# Mutating a minibinder against ZntR

Our target is the HTH-type transcriptional regulator ZntR, from Pseudomonadota.

Target sequence: MFSIGEMSRRTGVKVATIRYYEGMGLIAPEGRTEGNQRRYDLAGLKRLGFIRHARDLGLPLDTIRALAALEDHDPAAHDEIHAIAQDHLKDIRDRIKRLRRLETELKRIADACDAREGAPCRILHAFGDHDQCGGAH

Starting binder sequence: SFARLLRERQLRRQLDDIVIAALDGEIDDEELEEALSRLYAGSDLEEAMEVIQSMAREVRERVGSGEESAEELEVFARMEAEVRKAMQQ

Structure prediction before any mutation:
């Protein structure tokens, strides 16, 4: 059995975030001590580690909930979970496209600086002004 | 309506992500403000306020006392203040 502090140390998830996940129904303690402290078992620890890992990969919480239900071996949820994963994959691909366009534009700006002999490079001014660095494309 | 329910669900997802990032210390107060500004650019400010208040109410109800949720409720209070400020512009 693990305290919420032990859960936090083992997974790297802050205690306040663990409480927020519990309120959302993503995790549940096994019970509470007489002092009203949350106690978790090994399944709870594995669930929290999974949530942290999926968050690091950029999955939204609804997707994480659906994937956790698949881990519980619910055959009725399988097709729904697959569809949710495909939607997220599409979203990630669209984000990659946008980042690649940004990379291309930033490289074009950098190359334009180098092409002007004797002119100061504008890259530092662009970084100093955090408004927009391109993206009119 | 279906359209409103779908917008509300999408908005809650985006707000949950912001709340978790704030609780984890991944974003500071300025970054929270910027994240909300990007969110409003495509949203009805009154709808955003209603959803934020609903989420804060749910947090208060789940813990019963409010003591345990001071950090969570502080994030929601800051979000409410930012949206209210934007509504006055």
């Amino acid at each position: 059995m693990f305290s919420i502090g032990e859960m936090s140390r083992r997974t790297g998830v802050k205690v306040a975030t663990i409480r927020y996940y519990e309120g959302m129904g993503l995790i549940a303690p096994e019970g509470r001590t007489e002092g009203n402290q949350r106690r978790y078992d090994l399944a709870g620890l594995k669930r929290l580690g999974f949530i942290r890992h999926a968050r690091d990969l950029g999955l939204p919480l609804d997707t994480i909930r659906a994937l956790a239900a698949l881990e519980d071996h619910d055959p009725a949820a399988h097709d729904e979970i697959h569809a949710i994963a495909q939607d997220h994959l599409k979203d990630i691909r669209d984000r990659i496209k946008r980042l690649r366009r940004l990379e291309t534009e930033l490289k074009r700006i950098a190359d334009a600086c180098d092409a002007r002999e004797g002119a100061p490079c504008r890259i530092l001014h662009a970084f100093g002004d955090h408004d927009q660095c391109g993206g009119a494309h | 309506s279906f359209a409103r329910l779908l917008r509300e669900r999408q908005l809650r997802r985006q707000l949950d992500d912001i709340v978790i990032a704030a609780l984890d210390g991944e974003i500071d107060d300025e970054e929270l403000e910027e994240a909300l500004s990007r969110l409003y650019a495509g949203s009805d400010l009154e709808e955003a306020m209603e959803v934020i208040q609903s989420m804060a109410r749910e947090v208060r109800e789940r813990v019963g006392s409010g003591e345990e949720s001071a950090e969570e409720l502080e994030v929601f209070a800051r979000m409410e203040a930012e949206v209210r400020k934007a509504m006055q512009q």

Every structure and every effect on binding here is computed rather than measured.

## Trial 1: I20S/D24V

We begin in the binder's first helix with I20->S/D24->V. I20 rests against the target's Y20, Y21, R55 and L61, while D24 hydrogen-bonds to its K14 and T17.

The pair likely disfavors complex formation strongly, so we keep the starting design. No reliable bound arrangement emerges. Losing a hydrophobic anchor and a polar contact together could explain that, though we cannot apportion the blame.

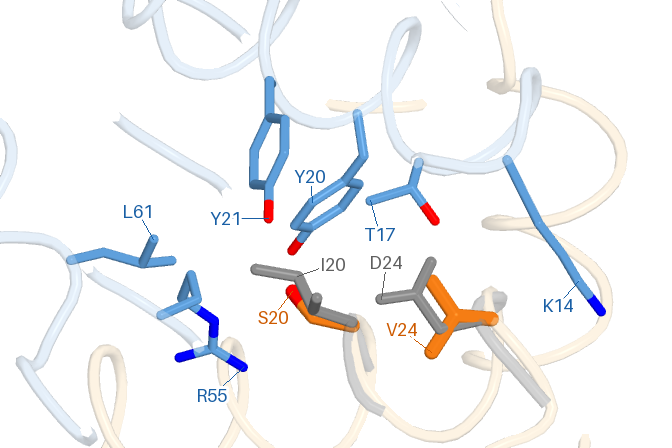
I20->S/D24->V laid onto the earlier pose, with old side chains gray, new ones orange, and the target's K14, T17, Y20, Y21, R55 and L61 blue. In every panel, a dashed line is a polar contact in that particular model; a bond that most other predictions lack is treated as absent in the text.

## Trial 2: R13->Y/E68->W

The binder's R13 forms a salt bridge with target D62, and its loop residue E68 forms one with target R38 while hydrogen-bonding to R19. Both become aromatic.

With R13->Y/E68->W present, the binder's predicted hold loosens. Y13 lies against target P60, but W68 finds no lasting partner, and binder E71 and E72 lose contacts too. Removing an acid beside two target arginines may unsettle that end of the interface.

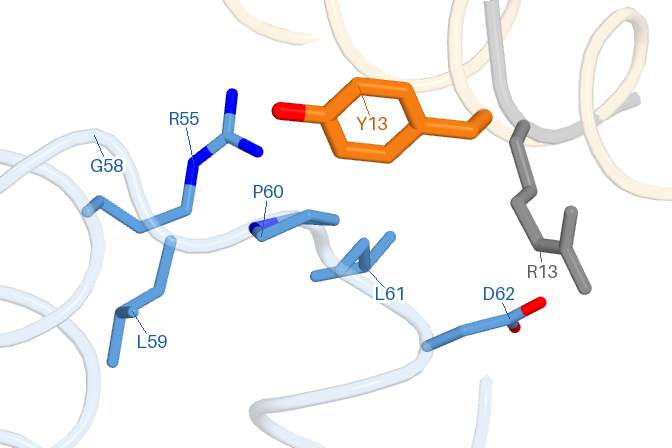
R13->Y beside the target's P60, L61 and D62.

## Trial 3: R62->N/E72->P

Still on the starting binder, R62 in helix 3 touches target G23, and E72 in helix 4 touches target Y20.

The R62->N/E72->P variant should bind less tightly than the best design so far. N62 still reaches G23, but P72 makes no stable contact, and salt bridges to target D62 and R19 disappear. Proline lacks the backbone hydrogen that helices use, so it may distort helix 4.

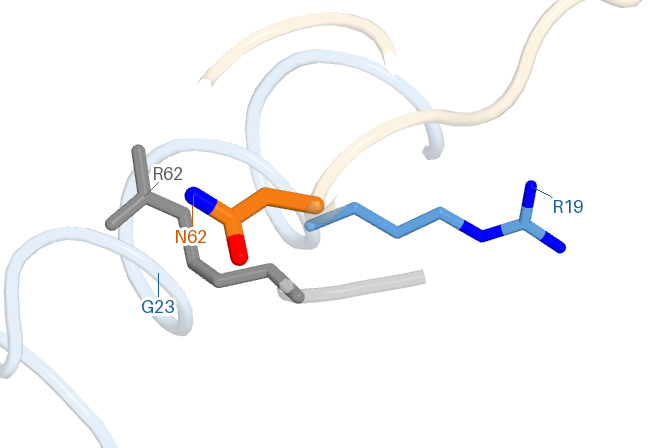
R62->N near target R19 and G23, with the old binder laid onto the new pose.

## Trial 4: R13->M/Y40->F

Now R13->M/Y40->F replaces the binder's arginine partner for target D62, along with a helix 2 tyrosine that has no regular contact with the target.

This variant is predicted to associate more readily, and we carry both mutations forward. M13 still leans on D62, without the salt bridge. Binder I20 gains contact with target M24, and binder D24 rearranges its hydrogen bonds to target K14 and T17. Methionine may let helix 1 settle better, or phenylalanine may help the binder's own fold.

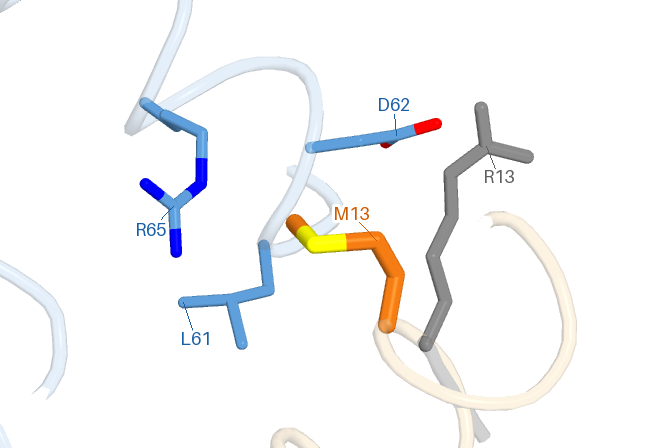
R13->M beside the target's L61, D62 and R65.

## Trial 5: D24->E/V59->F

In this new background, the binder's D24 hydrogen-bonds to target K14 and T17, while V59 in helix 3 only grazes target Y20.

With D24->E/V59->F, we expect the best design so far to be outperformed, so both mutations stay. E24 hydrogen-bonds to the same two residues and now also nestles against K14. F59 meets target Y20, and binder R62 gains hydrogen bonds to the backbone of target G23 and M24. The longer acid and the larger ring plausibly close gaps, though either could supply most of the gain.

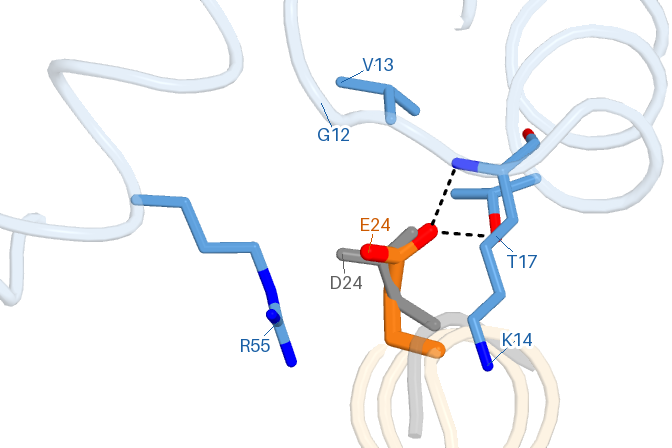
D24->E among the target's G12, V13, K14, T17 and R55.

## Trial 6: R62->N/E72->V

Next, R62->N/E72->V changes the arginine making those backbone bonds, and a binder glutamate that now touches target A16 and pairs with target R19.

This likely leaves complex formation about the same, and neither mutation is kept. N62 retains the bond to target G23, and V72 contacts target Y20. That points toward proline as the problem in trial 3, although the background differs.

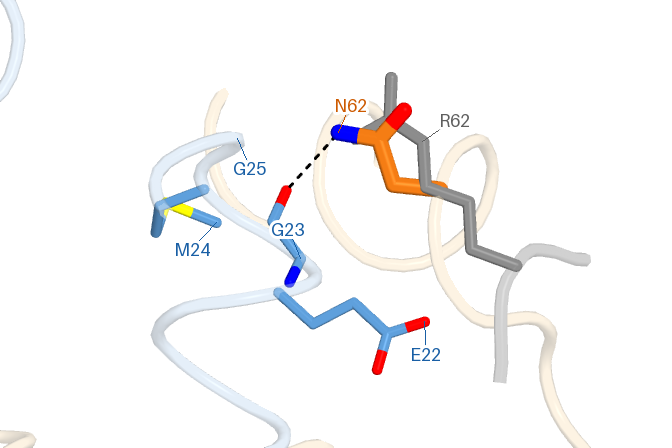
R62->N beside the target's E22, G23, M24 and G25.

## Trial 7: D17->L/V63->K

The binder's D17 only brushes target R55 and L61. Its V63 sits against target R19 and E22, with a backbone hydrogen bond to R38.

Given D17->L/V63->K, the binder's grip is expected to loosen. L17 gains contact with L61, but K63 trades valine's contacts for a backbone bond to target R32. A positive charge probably suits this arginine-rich patch poorly, though losing the acid near R55 may also matter.

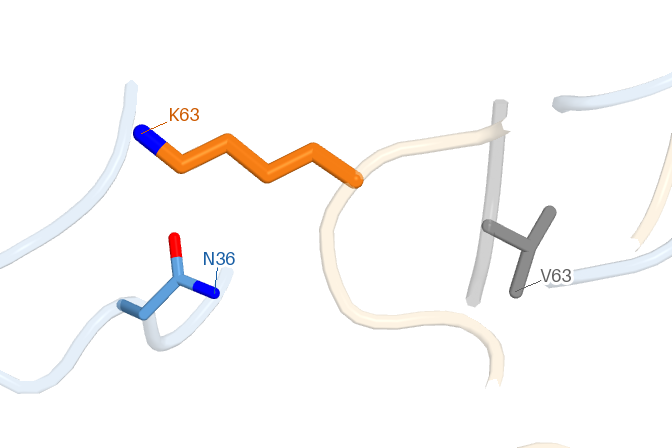
V63->K near target N36, with the old binder laid onto the new pose.

## Trial 8: R9->K/S69->Q

Here the binder's R9 forms a salt bridge with target D62, and its loop residue S69 hardly reaches target R19.

The R9->K/S69->Q variant should bind about as well as the best design so far, which we retain. K9 only skims D62, and Q69 only skims target R19 and R38. The salt bridge appears dispensable, as exposed charge pairs often are.

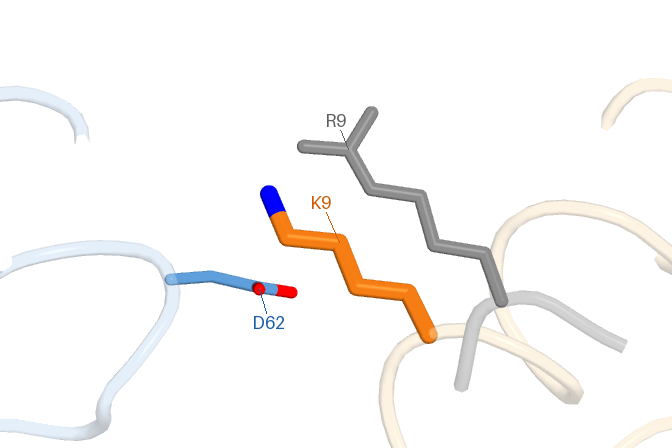
R9->K beside the target's D62.

## Trial 9: E26->W/S69->Y

With E26->W/S69->Y, two binder loops receive aromatic rings. E26 pairs with target R55, and S69 again lies at the edge of target R19.

The variant is modelled to associate about as readily as before, and is set aside. W26 has no consistent partner, whereas Y69 lies against target R19 and R38 and hydrogen-bonds to E22, R32 and R38. Gains and losses may cancel: new contacts alone do not guarantee a better design.

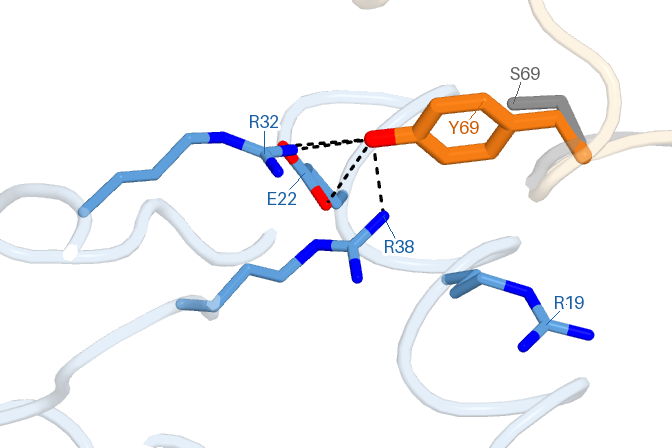
S69->Y among target R19, E22, R32 and R38, with the old binder laid onto the new pose.

## Trial 10: E26->D/E71->M

E26->D/E71->M shortens the binder acid that pairs with target R55 and replaces a helix 4 acid that touches target A16.

If these go ahead, the best design so far is roughly matched in predicted binding, so it stays. D26 loses the salt bridge, while M71 keeps the contact with A16. Neither that bridge nor the charge at 71 seems essential.

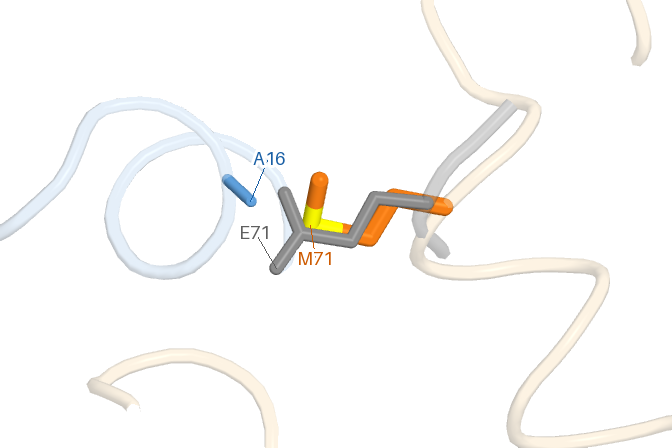
E71->M beside the target's A16.

## Trial 11: E24->Y/F59->W

We return to the binder's E24, bonded to target K14 and T17, and F59, which rests on target Y20.

E24->Y/F59->W likely disfavors complex formation by a wide margin. The binder cannot be placed with confidence, so we have no new contacts to read. Tyrosine may fail to reproduce the acid's hydrogen bonds, tryptophan may crowd target Y20, or both.

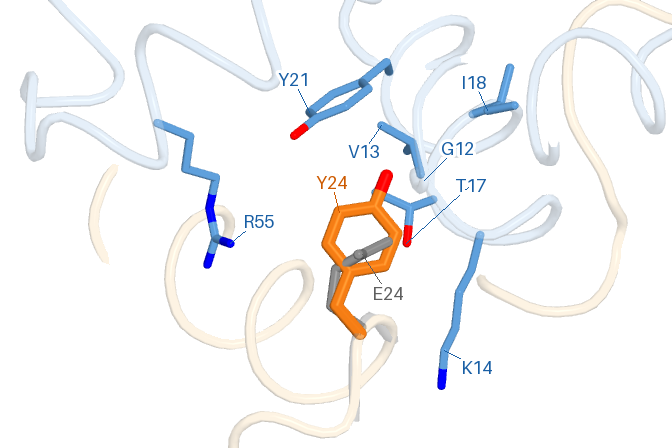
E24->Y laid onto the earlier pose, near target K14, T17, Y21 and R55.

## Trial 12: E24->D/V63->Y

E24->D/V63->Y restores the binder's shorter acid beside target K14 and T17, and enlarges the valine that contacts target R19, E22 and R38.

With both present, the computed hold loosens greatly. D24 keeps T17 but loses K14. Y63 touches R19 and R38 and bonds to the backbone of target R19 and G23, while binder R62 and E72 each lose a contact. Shorter reach at 24 fits trial 5, but the bulky ring may also displace its neighbors.

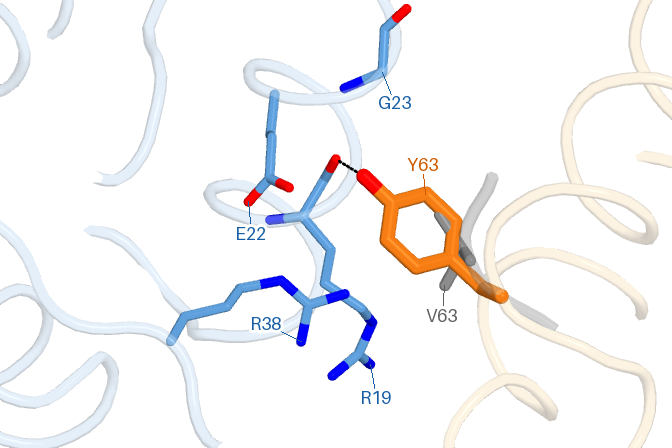
V63->Y among target R19, E22, G23 and R38, with the old binder laid onto the new pose.

## Trial 13: I20->Y/V63->I

Recall that the binder's I20 sits among target Y20, Y21, R55 and L61, and its V63 against target R19 and E22.

The I20->Y/V63->I variant should bind far less tightly than the best design so far. The new tyrosine touches target T17, Y21 and R55, giving up Y20 and L61, and I63 contacts target E22 and G23. The ring probably fits poorly in a hollow that suits isoleucine, though this trial does not isolate it.

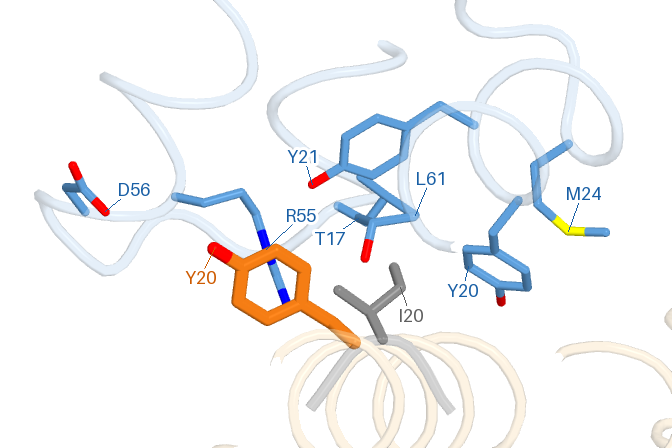
I20->Y among the target's T17, Y20, Y21, R55 and L61.

## Trial 14: I20->W/A21->E

I20->W/A21->E puts tryptophan in that same hollow, and an acid at binder A21, which makes only glancing contact with target R55.

The variant is predicted to associate much less readily. W20 hydrogen-bonds to target Y21 and touches R55, but target Y20 and L61 are again lost to this position. E21 finds no steady partner, despite the nearby arginine. Excess bulk at 20 is a plausible cause.

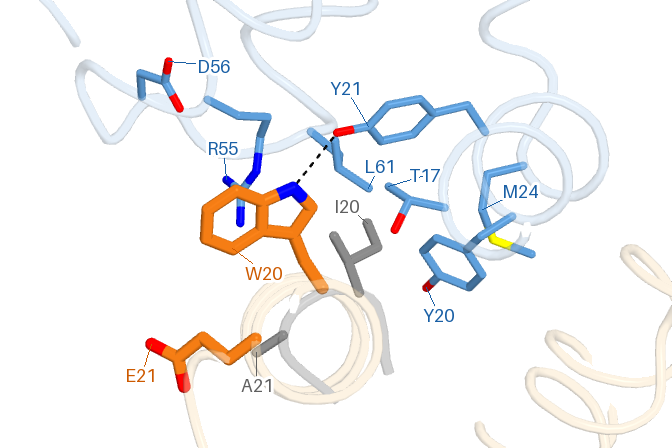
I20->W/A21->E near the target's Y20, Y21, R55 and L61.

## Trial 15: E24->W/E68->Q

Now take two binder glutamates: E24, at target K14 and T17, and E68, at target R19 and R38.

If E24->W/E68->Q goes ahead, the best design so far is expected to remain by far the better binder. No trustworthy bound structure results. Tryptophan cannot accept hydrogen bonds as a carboxylate does, and glutamine cannot form a salt bridge, so both may contribute.

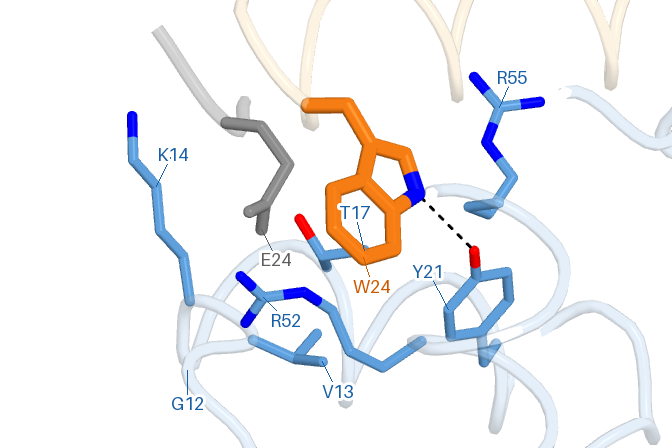
E24->W near the target's K14, T17, Y21, R52 and R55.

## Trial 16: I20->Y/A21->Y

I20->Y/A21->Y places tyrosines at the binder's I20, among target Y20, Y21, R55 and L61, and at A21, on the fringe of R55.

This likely disfavors complex formation heavily. The tyrosine at binder position 20 reaches only target T17 and R55, and its neighbor makes no lasting contact. Aromatics at 20 have now fared badly alongside three different mutations, which strengthens the case for a size limit.

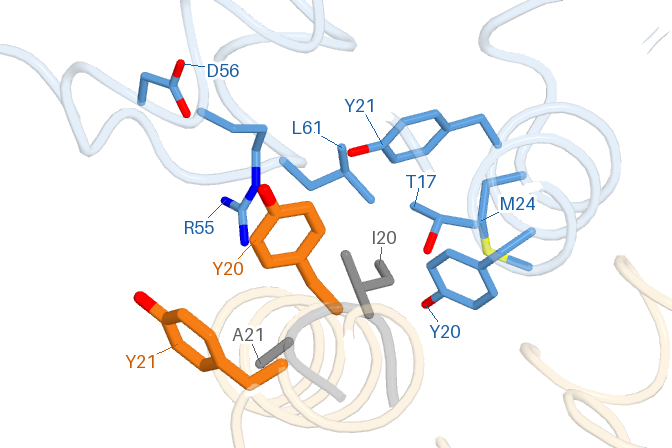
I20->Y/A21->Y near the target's T17, Y20, Y21, R55 and L61.

## Trial 17: L23->P/E68->D

The binder's L23, in helix 1, covers target A16, T17 and Y20, and its E68 bonds to target R19 and R38.

With L23->P/E68->D, the predicted grip weakens sharply, and the binder has no dependable placement. Proline may disrupt the helix while removing a hydrophobic contact, and the shorter acid may fall short of R38.

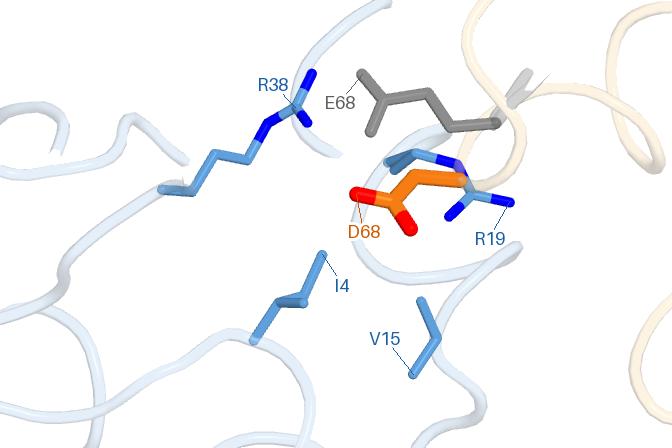
E68->D laid onto the earlier pose, near target I4, V15, R19 and R38.

## The best design: R13->M/D24->E/Y40->F/V59->F

The best design overall comes from trial 5 and includes the mutations of trial 4. It is predicted to bind far better than the start, with a confidently modelled interface.

Final binder sequence: SFARLLRERQLRMQLDDIVIAALEGEIDDEELEEALSRLFAGSDLEEAMEVIQSMAREFRERVGSGEESAEELEVFARMEAEVRKAMQQ

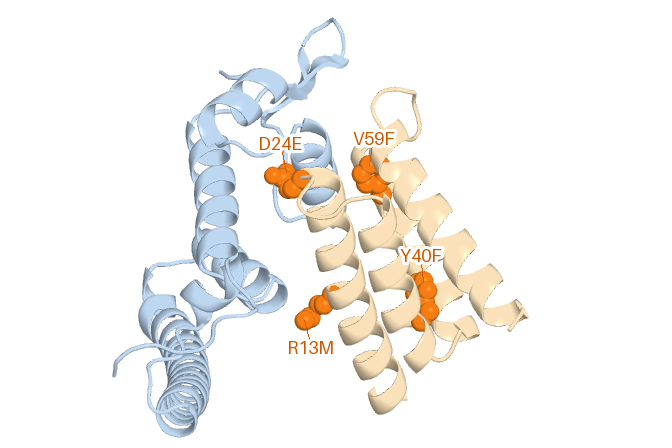
The whole final complex, with the target pale blue, the binder pale orange, and the side chains of R13->M/D24->E/Y40->F/V59->F as orange spheres.

## What ZntR wants from a binder

Because the mutations come in pairs, our lessons about single positions are inferences. The predictions favor a hydrophobic center around the target's Y20, built from binder V19, I20, L23, F59 and F76, with a hydrogen bond from binder D16. Position 20 appears to need a medium-sized, branched side chain such as isoleucine, which also reaches target Y21, R55 and L61.

Around that center, they favor glutamate at binder position 24 for target K14 and T17, and glutamate at 68 for target R19 and R38. A compact valine suits 63, and methionine at 13 does well together with phenylalanine at 40. Binder positions 9, 26, 62, 69, 71 and 72 each tolerate some substitution.

The predictions argue against serine or large aromatics at 20, valine or aromatics at 24, lysine or tyrosine at 63, replacing the glutamate at 68, and proline in the helices that meet the target.